The target was a phage gp6-like head-tail connector protein from Lachnospiraceae.

Target sequence: MTAYVEYEFYANDYLNGKQNVIDEKDFSYWAFMASAEIARNTFNRIDTAAIPDEARYCCCEIAEKLCAFEKMKDDSGRILQSYGNDGETGTYMAGDMTENAVNNSIHKIIRKWLGNTGLLYCGV

Starting minibinder: MSKKEKLEEVMEDIEEIIPELRDPDSSHYSPRVARALEKVLEEWRENRGDVDAVLEVLEEEKEEVAPANSLISRFLEILIELLEQD

The two are predicted to dock like this:
Amino acid sequence: MTAYVEYEFYANDYLNGKQNVIDEKDFSYWAFMASAEIARNTFNRIDTAAIPDEARYCCCEIAEKLCAFEKMKDDSGRILQSYGNDGETGTYMAGDMTENAVNNSIHKIIRKWLGNTGLLYCGV
Amino acid sequence: MSKKEKLEEVMEDIEEIIPELRDPDSSHYSPRVARALEKVLEEWRENRGDVDAVLEVLEEEKEEVAPANSLISRFLEILIELLEQD
Repeated sequence: MTAYVEYEFYANDYLNGKQNVIDEKDFSYWAFMASAEIARNTFNRIDTAAIPDEARYCCCEIAEKLCAFEKMKDDSGRILQSYGNDGETGTYMAGDMTENAVNNSIHKIIRKWLGNTGLLYCGV
Repeated sequence: MSKKEKLEEVMEDIEEIIPELRDPDSSHYSPRVARALEKVLEEWRENRGDVDAVLEVLEEEKEEVAPANSLISRFLEILIELLEQD
């Protein structure tokens, strides 16, 4: 599949003056991973010749989330999850709970951007 | 799209991420993971008409990658699922 977004969109349209999470040299890597997540959740419906803007923004946000998960990993490959008092502090998660944290974050981002697009509907 | 065409797209996606795994200046530098993905591409280049043989190597290398990089393993899992869709 083709990645849904290129670095120029991320830098200019998505960031719009915000500090970048992903460096230009790494963006393609995360963009391909994020595009796979969206394709999974949209049943591969998105035509790469006509990518909706909602999917491009979604791709950028997922790419940043995945990059953040990678940076939070420790030597054992577990993702650090932060908790606090009505906030969060750092703790390590078991491996299967790490997968749930990634899944939950991805699904929240996808619903945020694509929830009103019809792309998530599983009709049958 | 045929499974052979889907497999070609999957291989192109894998080709796109290998340079960062081979780049020592990248935060993703991982020659071990890069080599695993290159084995998948080598199988595909030699057996383009045998989708099942390439998928077997892809599954094997996904499992090899999992301890070293769980997010790349997740990415490969998604690609396999997309290949197997109707």

All structures and binding outcomes here came from computational prediction, and none was measured in an experiment.

Round 1 tried S70A, which was predicted to leave binding about the same. Ser70, on the binder's fourth helix, had hydrogen bonded to the target's Lys73, whereas alanine lacks the hydroxyl and only grazed that residue. The bond therefore seemed to contribute little. The starting design remained the baseline.

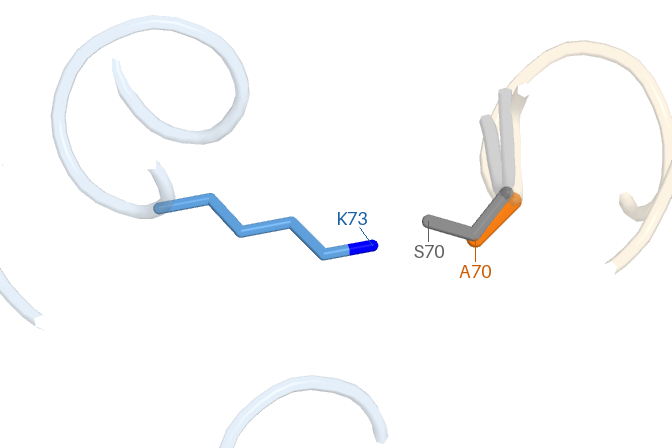
S70A beside target Lys73, with the old side chain in gray, the new one in orange and the target in blue. In every panel, a dashed line is a polar contact in that particular model; a bond that most other predictions lack is treated as absent in the text.

In round 2, R74H was predicted to diminish binding. From the same helix, the binder's Arg74 had formed salt bridges with target Glu37 and Glu99, hydrogen bonded to Asn103 and packed against Val102, despite the like charge of Arg40 nearby. Histidine managed only a hydrogen bond to Glu37. Being shorter and mostly neutral, it was probably a poor match for this acidic patch, and Arg74 stayed.

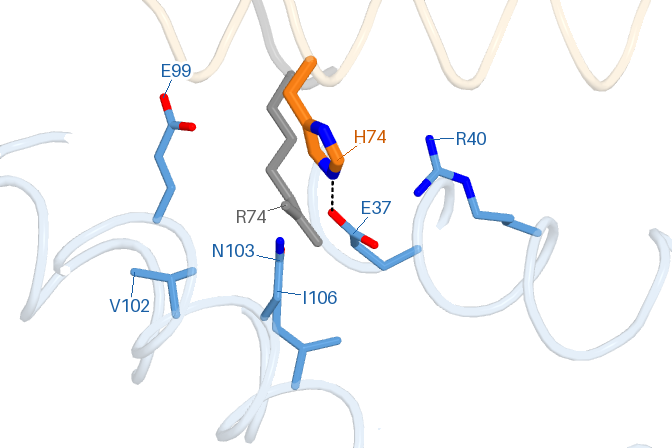
R74H with target Glu37, Arg40, Glu99, Val102 and Asn103.

Round 3 combined E20F/E64A, and the pair was predicted to boost binding. Glu20, on the binder's first helix, had hydrogen bonded to the backbone of target Tyr29 but also sat close to the negatively charged Asp26. Phenylalanine gave up the bond, removed the charge conflict and packed against Tyr29. Position 64, on the third helix, had no lasting target contact before or after. That made E20F the likelier cause, although it was not tested alone. Both substitutions entered the baseline.

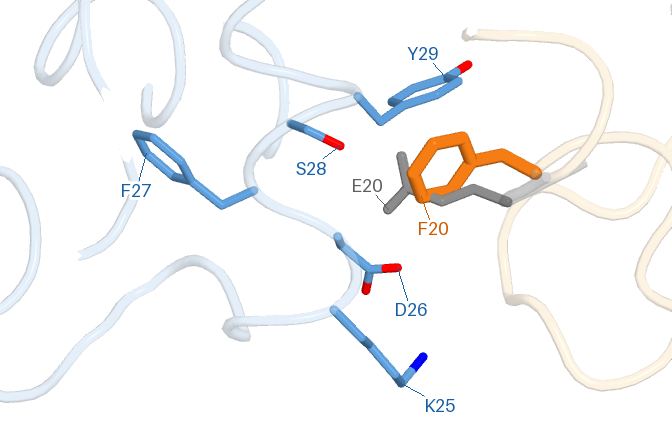
E20F near target Asp26, Ser28 and Tyr29.

E16F/N69Q, in round 4, made no appreciable difference to predicted binding. On the first helix, Phe16 lay against target Phe32 as the glutamate had, and also reached Ser28. In the loop before the fourth helix, glutamine merely brushed the target, much like Asn69. Meanwhile, binder Leu71 lost its packing on target Leu66, and Ile72 lost Met33. Small gains and losses may have cancelled, and neither substitution was kept.

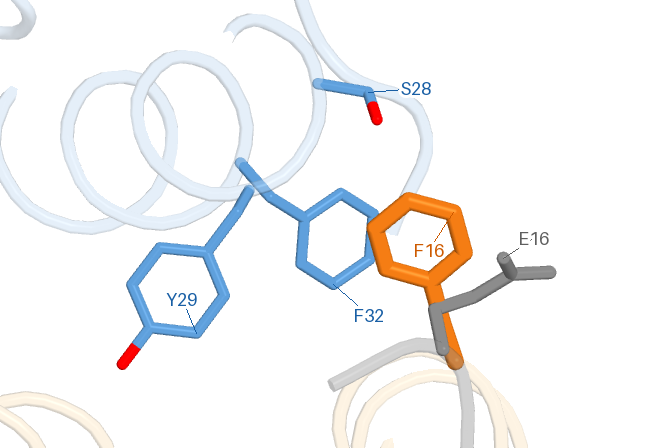
E16F with target Ser28, Tyr29 and Phe32.

Round 5 tested N69F alone, and it was predicted to diminish binding sharply. The binder's Asn69 had only skimmed target Tyr29, Glu70 and Lys73, while phenylalanine packed against a different patch made of Thr98, Glu99 and Val102. The added packing did not explain the loss, though the change of neighbors suggested that the bulky ring had disturbed the loop or the docking position. Asn69 was retained.

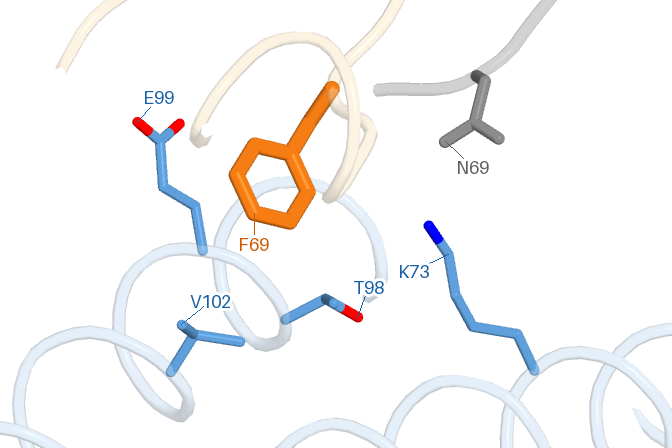
N69F near target Lys73, Thr98, Glu99 and Val102, with the old binder laid onto the new pose.

With I78Y in round 6, the prediction was for diminished binding. Ile78, on the binder's fourth helix, had nestled against target Ala36, Glu37 and Arg40. Tyrosine reached instead toward Ala39, stayed on Arg40 and hydrogen bonded to Asn44. Among other shifts, the binder's Arg74 stopped packing on Glu37. The ring was probably too large for the spot over Ala36, and the new hydrogen bond did not appear to compensate. The baseline kept isoleucine.

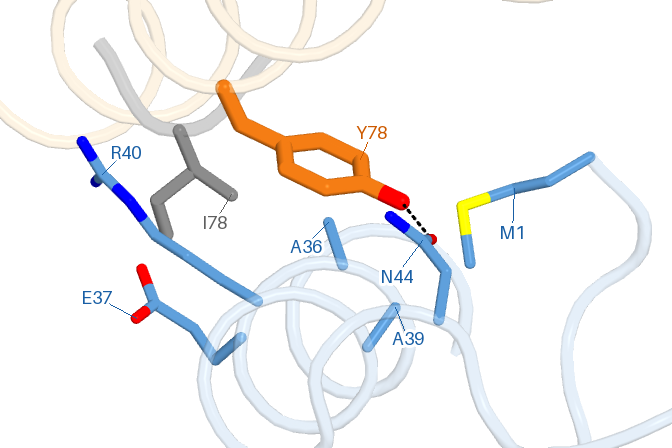
I78Y among target Ala36, Glu37, Ala39, Arg40 and Asn44.

Round 7 introduced H28F/E38K/W44Y, which together were predicted to boost binding. His28, in the loop after the binder's first helix, had packed on target Tyr29 and Trp30. Phenylalanine kept both and added Asp26, plausibly because a more hydrophobic ring suited that aromatic surface. Binder Ile17 and Leu71 also gained contact with target Met33 as Ile72 lost it, and binder Ser27 gained a hydrogen bond to target Lys25. Positions 38 and 44, on the second helix, made no steady contact but could have acted through the fold or overall charge, so the credit could not be divided. All three were carried forward.

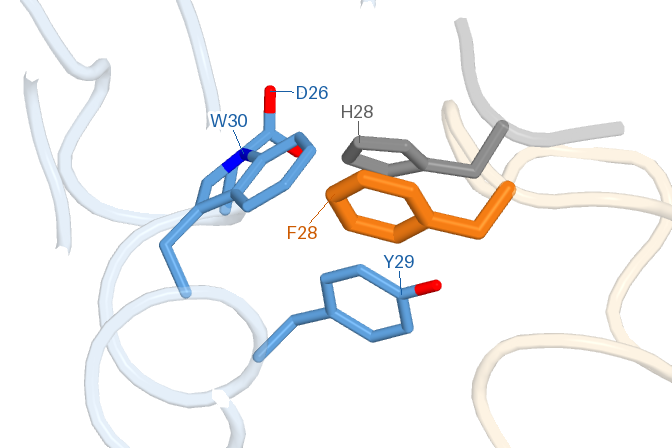
H28F against target Asp26, Tyr29 and Trp30.

Round 8 brought I17L/L71R/L82G, a set predicted to diminish binding greatly. On the first helix, Leu17 lost the contact that isoleucine had made with target Phe32. On the fourth, Arg71 stayed against Trp30 and formed a salt bridge with Glu99 but let go of Met33, while Gly82 lost the leucine's packing on Ala39. Glycine also tends to destabilize helices. The combined loss of hydrophobic packing may have outweighed the salt bridge, though no one substitution could be blamed. The baseline stood.

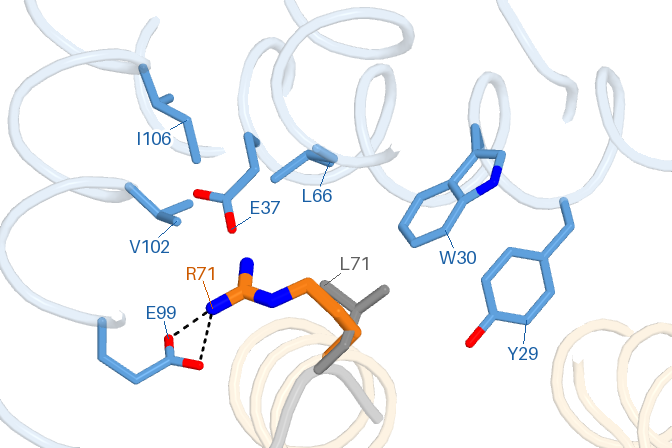
L71R with target Tyr29, Trp30, Leu66 and Glu99.

A steep drop in predicted binding followed N69H/R74K in round 9. The binder's His69 barely met target Tyr29, just like the asparagine before it. Lys74 preserved the salt bridge to Glu37 and the hydrogen bond to Asn103, but lost arginine's packing on Glu37 and Val102. Arginine's broad, flat end group may have mattered beyond its charge. However, position 69 had already proved sensitive in round 5, so either substitution could have been responsible. Both were dropped.

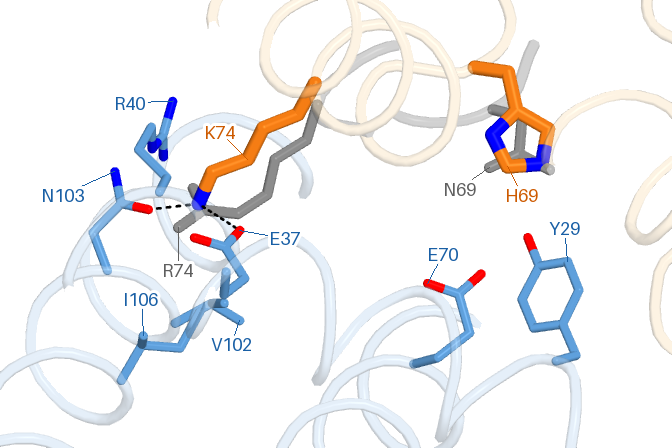
R74K and N69H with target Tyr29, Glu37, Val102 and Asn103.

Round 10 made the single substitution Q85A, and predicted binding was essentially unchanged. Gln85, in the binder's C-terminal tail, had only lightly touched target Arg40 and Phe43, and alanine made no persistent contact. Such a peripheral side chain apparently had little to lose. The baseline continued with glutamine.

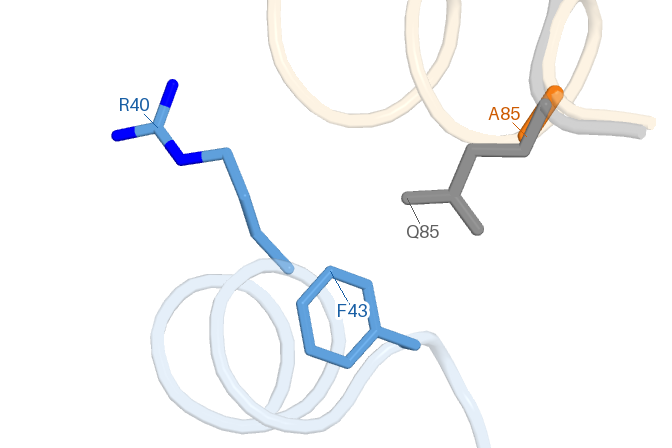
Q85A near target Arg40 and Phe43.

In round 11, S70W/R74Q/F75E was predicted to diminish binding severely. No reliable docking arrangement emerged, so the new contacts could not be read. All three positions lay on the binder's fourth helix. Tryptophan added bulk beside target Lys73, glutamine removed the charge that had paired with Glu37, and glutamate put a negative charge where Phe75 had rested on the nonpolar Phe32, Met33 and Ala36. Any of these could have been costly, and none was adopted.

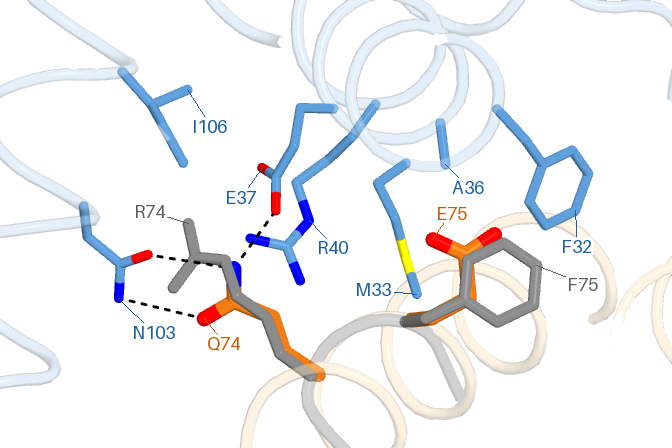
R74Q and F75E with target Phe32, Met33, Ala36, Glu37 and Asn103.

Round 12 tried F75I by itself, and this was predicted to diminish binding substantially. Where the binder's Phe75 had covered target Phe32, Met33 and Ala36, isoleucine touched only Met33. The first helix suffered too, as Glu16 came away from target Phe32 and Ile17 from Met33. Hydrophobicity alone seemed insufficient here, and the large, flat ring probably helped seat both helices. Phe75 stayed in place.

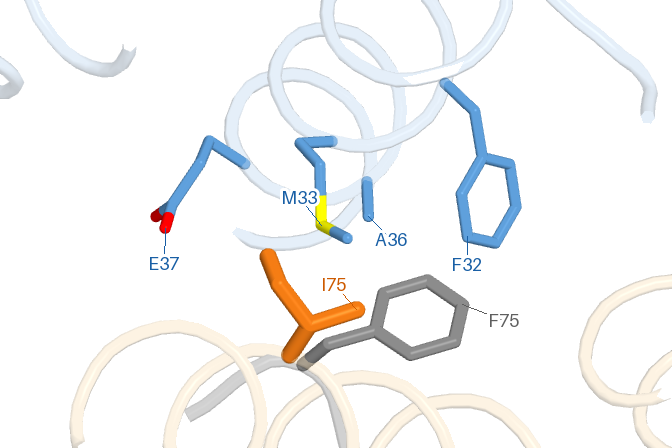
F75I over target Phe32, Met33, Ala36 and Glu37.

F20M came in round 13 and was predicted to diminish binding. In the baseline, the binder's Phe20 lay against target Ser28 and Tyr29, but methionine retained only Tyr29. Since both side chains are neutral, the result suggested that a rigid ring offered something beyond relief of the original charge conflict with Asp26. Phenylalanine was kept.

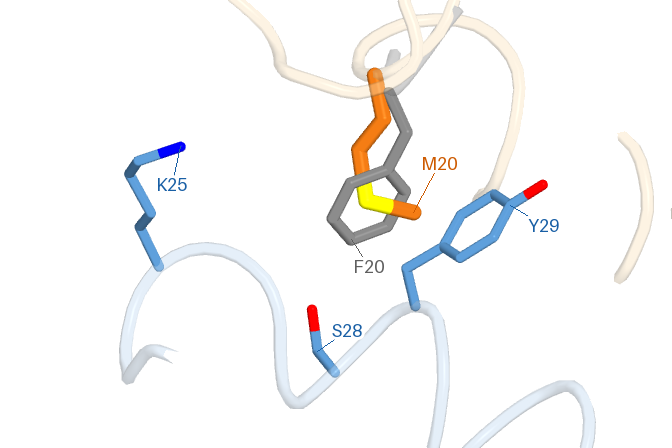
F20M beside target Lys25, Ser28 and Tyr29.

Round 14 tested E16K, which was predicted to boost binding. The binder's Lys16 still packed on target Phe32 and added a hydrogen bond to the backbone of Met1. Lysine can lay its hydrocarbon stem against a ring while its tip donates a hydrogen bond, which may explain why it helped when the round with Phe16 had not. Binder Leu71 lost contact with target Met33, evidently at little cost. This design became the baseline.

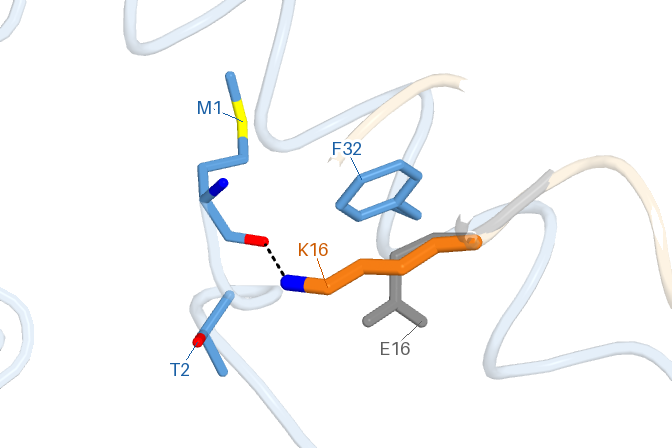
E16K with target Met1, Thr2 and Phe32.

For K16Y/F28S/F75I in round 15, the prediction was greatly diminished binding. The binder's Tyr16 remained on target Phe32 but lost the bond to Met1. Ser28 held on to target Tyr29 while giving up Asp26 and Trp30, and Ile75 touched Met33, Ala36 and Glu37 but missed Phe32. New contacts from the binder's Asp23 and Asp25 to target Lys25 did not rescue the design. F75I had caused a large loss on its own, so the cost of the other two was unclear. The set was discarded.

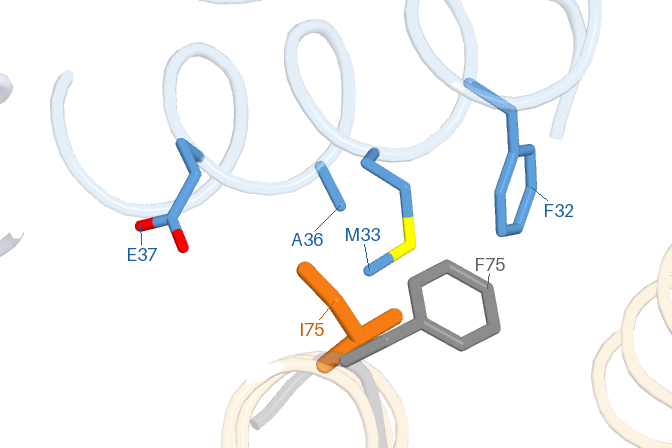
F75I with target Phe32, Met33, Ala36 and Glu37.

Round 16 combined K16H/I78S/E81D and was predicted to diminish binding. The binder's His16 kept its packing on target Phe32 without the bond to Met1. On the fourth helix, the small, polar Ser78 still touched Ala36 and Arg40 but lost Glu37, while Asp81 maintained the salt bridge to Arg40. The lost bond and thinner packing were the likelier causes, although the substitutions were not separated. The baseline did not change.

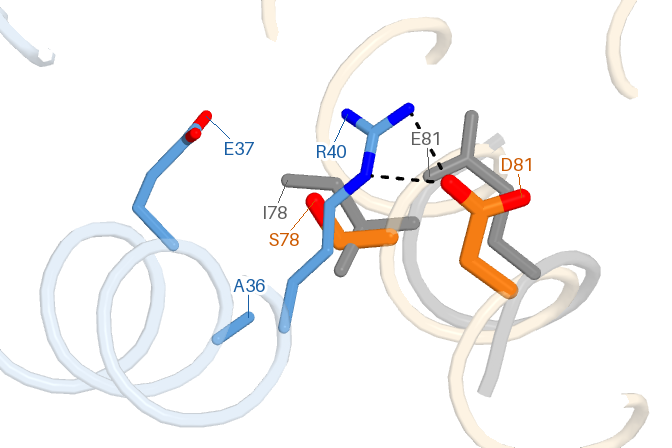
I78S and E81D with target Ala36, Glu37 and Arg40.

The best design overall was the one from round 14, carrying E16K/E20F/H28F/E38K/W44Y/E64A. It was predicted to bind far better than the starting design, with a confidently modelled interface.

Final minibinder: MSKKEKLEEVMEDIEKIIPFLRDPDSSFYSPRVARALKKVLEEYRENRGDVDAVLEVLEEEKEAVAPANSLISRFLEILIELLEQD

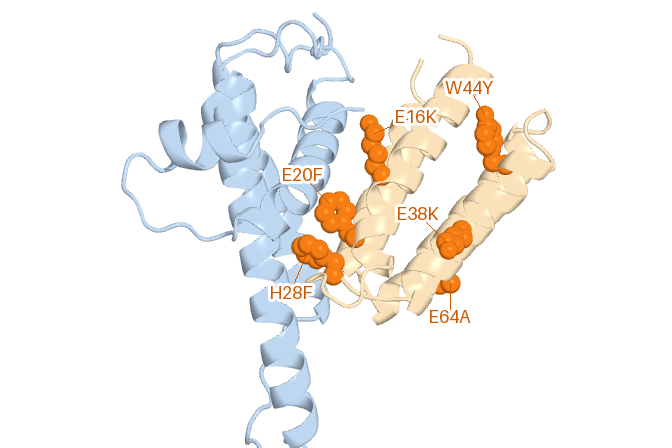
The final complex, with the target in pale blue, the binder in pale orange and the side chains that differ from the start as orange spheres.

The predictions favored a binder that covered the target's helical face from Tyr29 to Arg40. On the binder's fourth helix, that meant phenylalanine at 75 over target Phe32, Met33 and Ala36, arginine at 74 reaching Glu37, Glu99 and Asn103, and a compact hydrophobic residue such as isoleucine at 78. Binder Ile17, Leu71 and Leu82 supplied surrounding packing and Glu81 paired with target Arg40, though none of these was tested alone. On the first helix and its loop, the predictions favored lysine at 16 reaching the target's Met1 backbone, phenylalanine at 20 against Tyr29 and, less certainly, phenylalanine at 28 against Trp30.

They argued against replacing the ring at binder position 75 with a smaller aliphatic side chain, shortening Arg74, putting a bulky ring at 69 or 78, and probably placing an acid near target Asp26. Positions 70 and 85 each tolerated alanine. Extra contacts did not guarantee better predicted binding, and the more successful designs added them while leaving the packing around Arg74, Phe75 and Ile78 intact.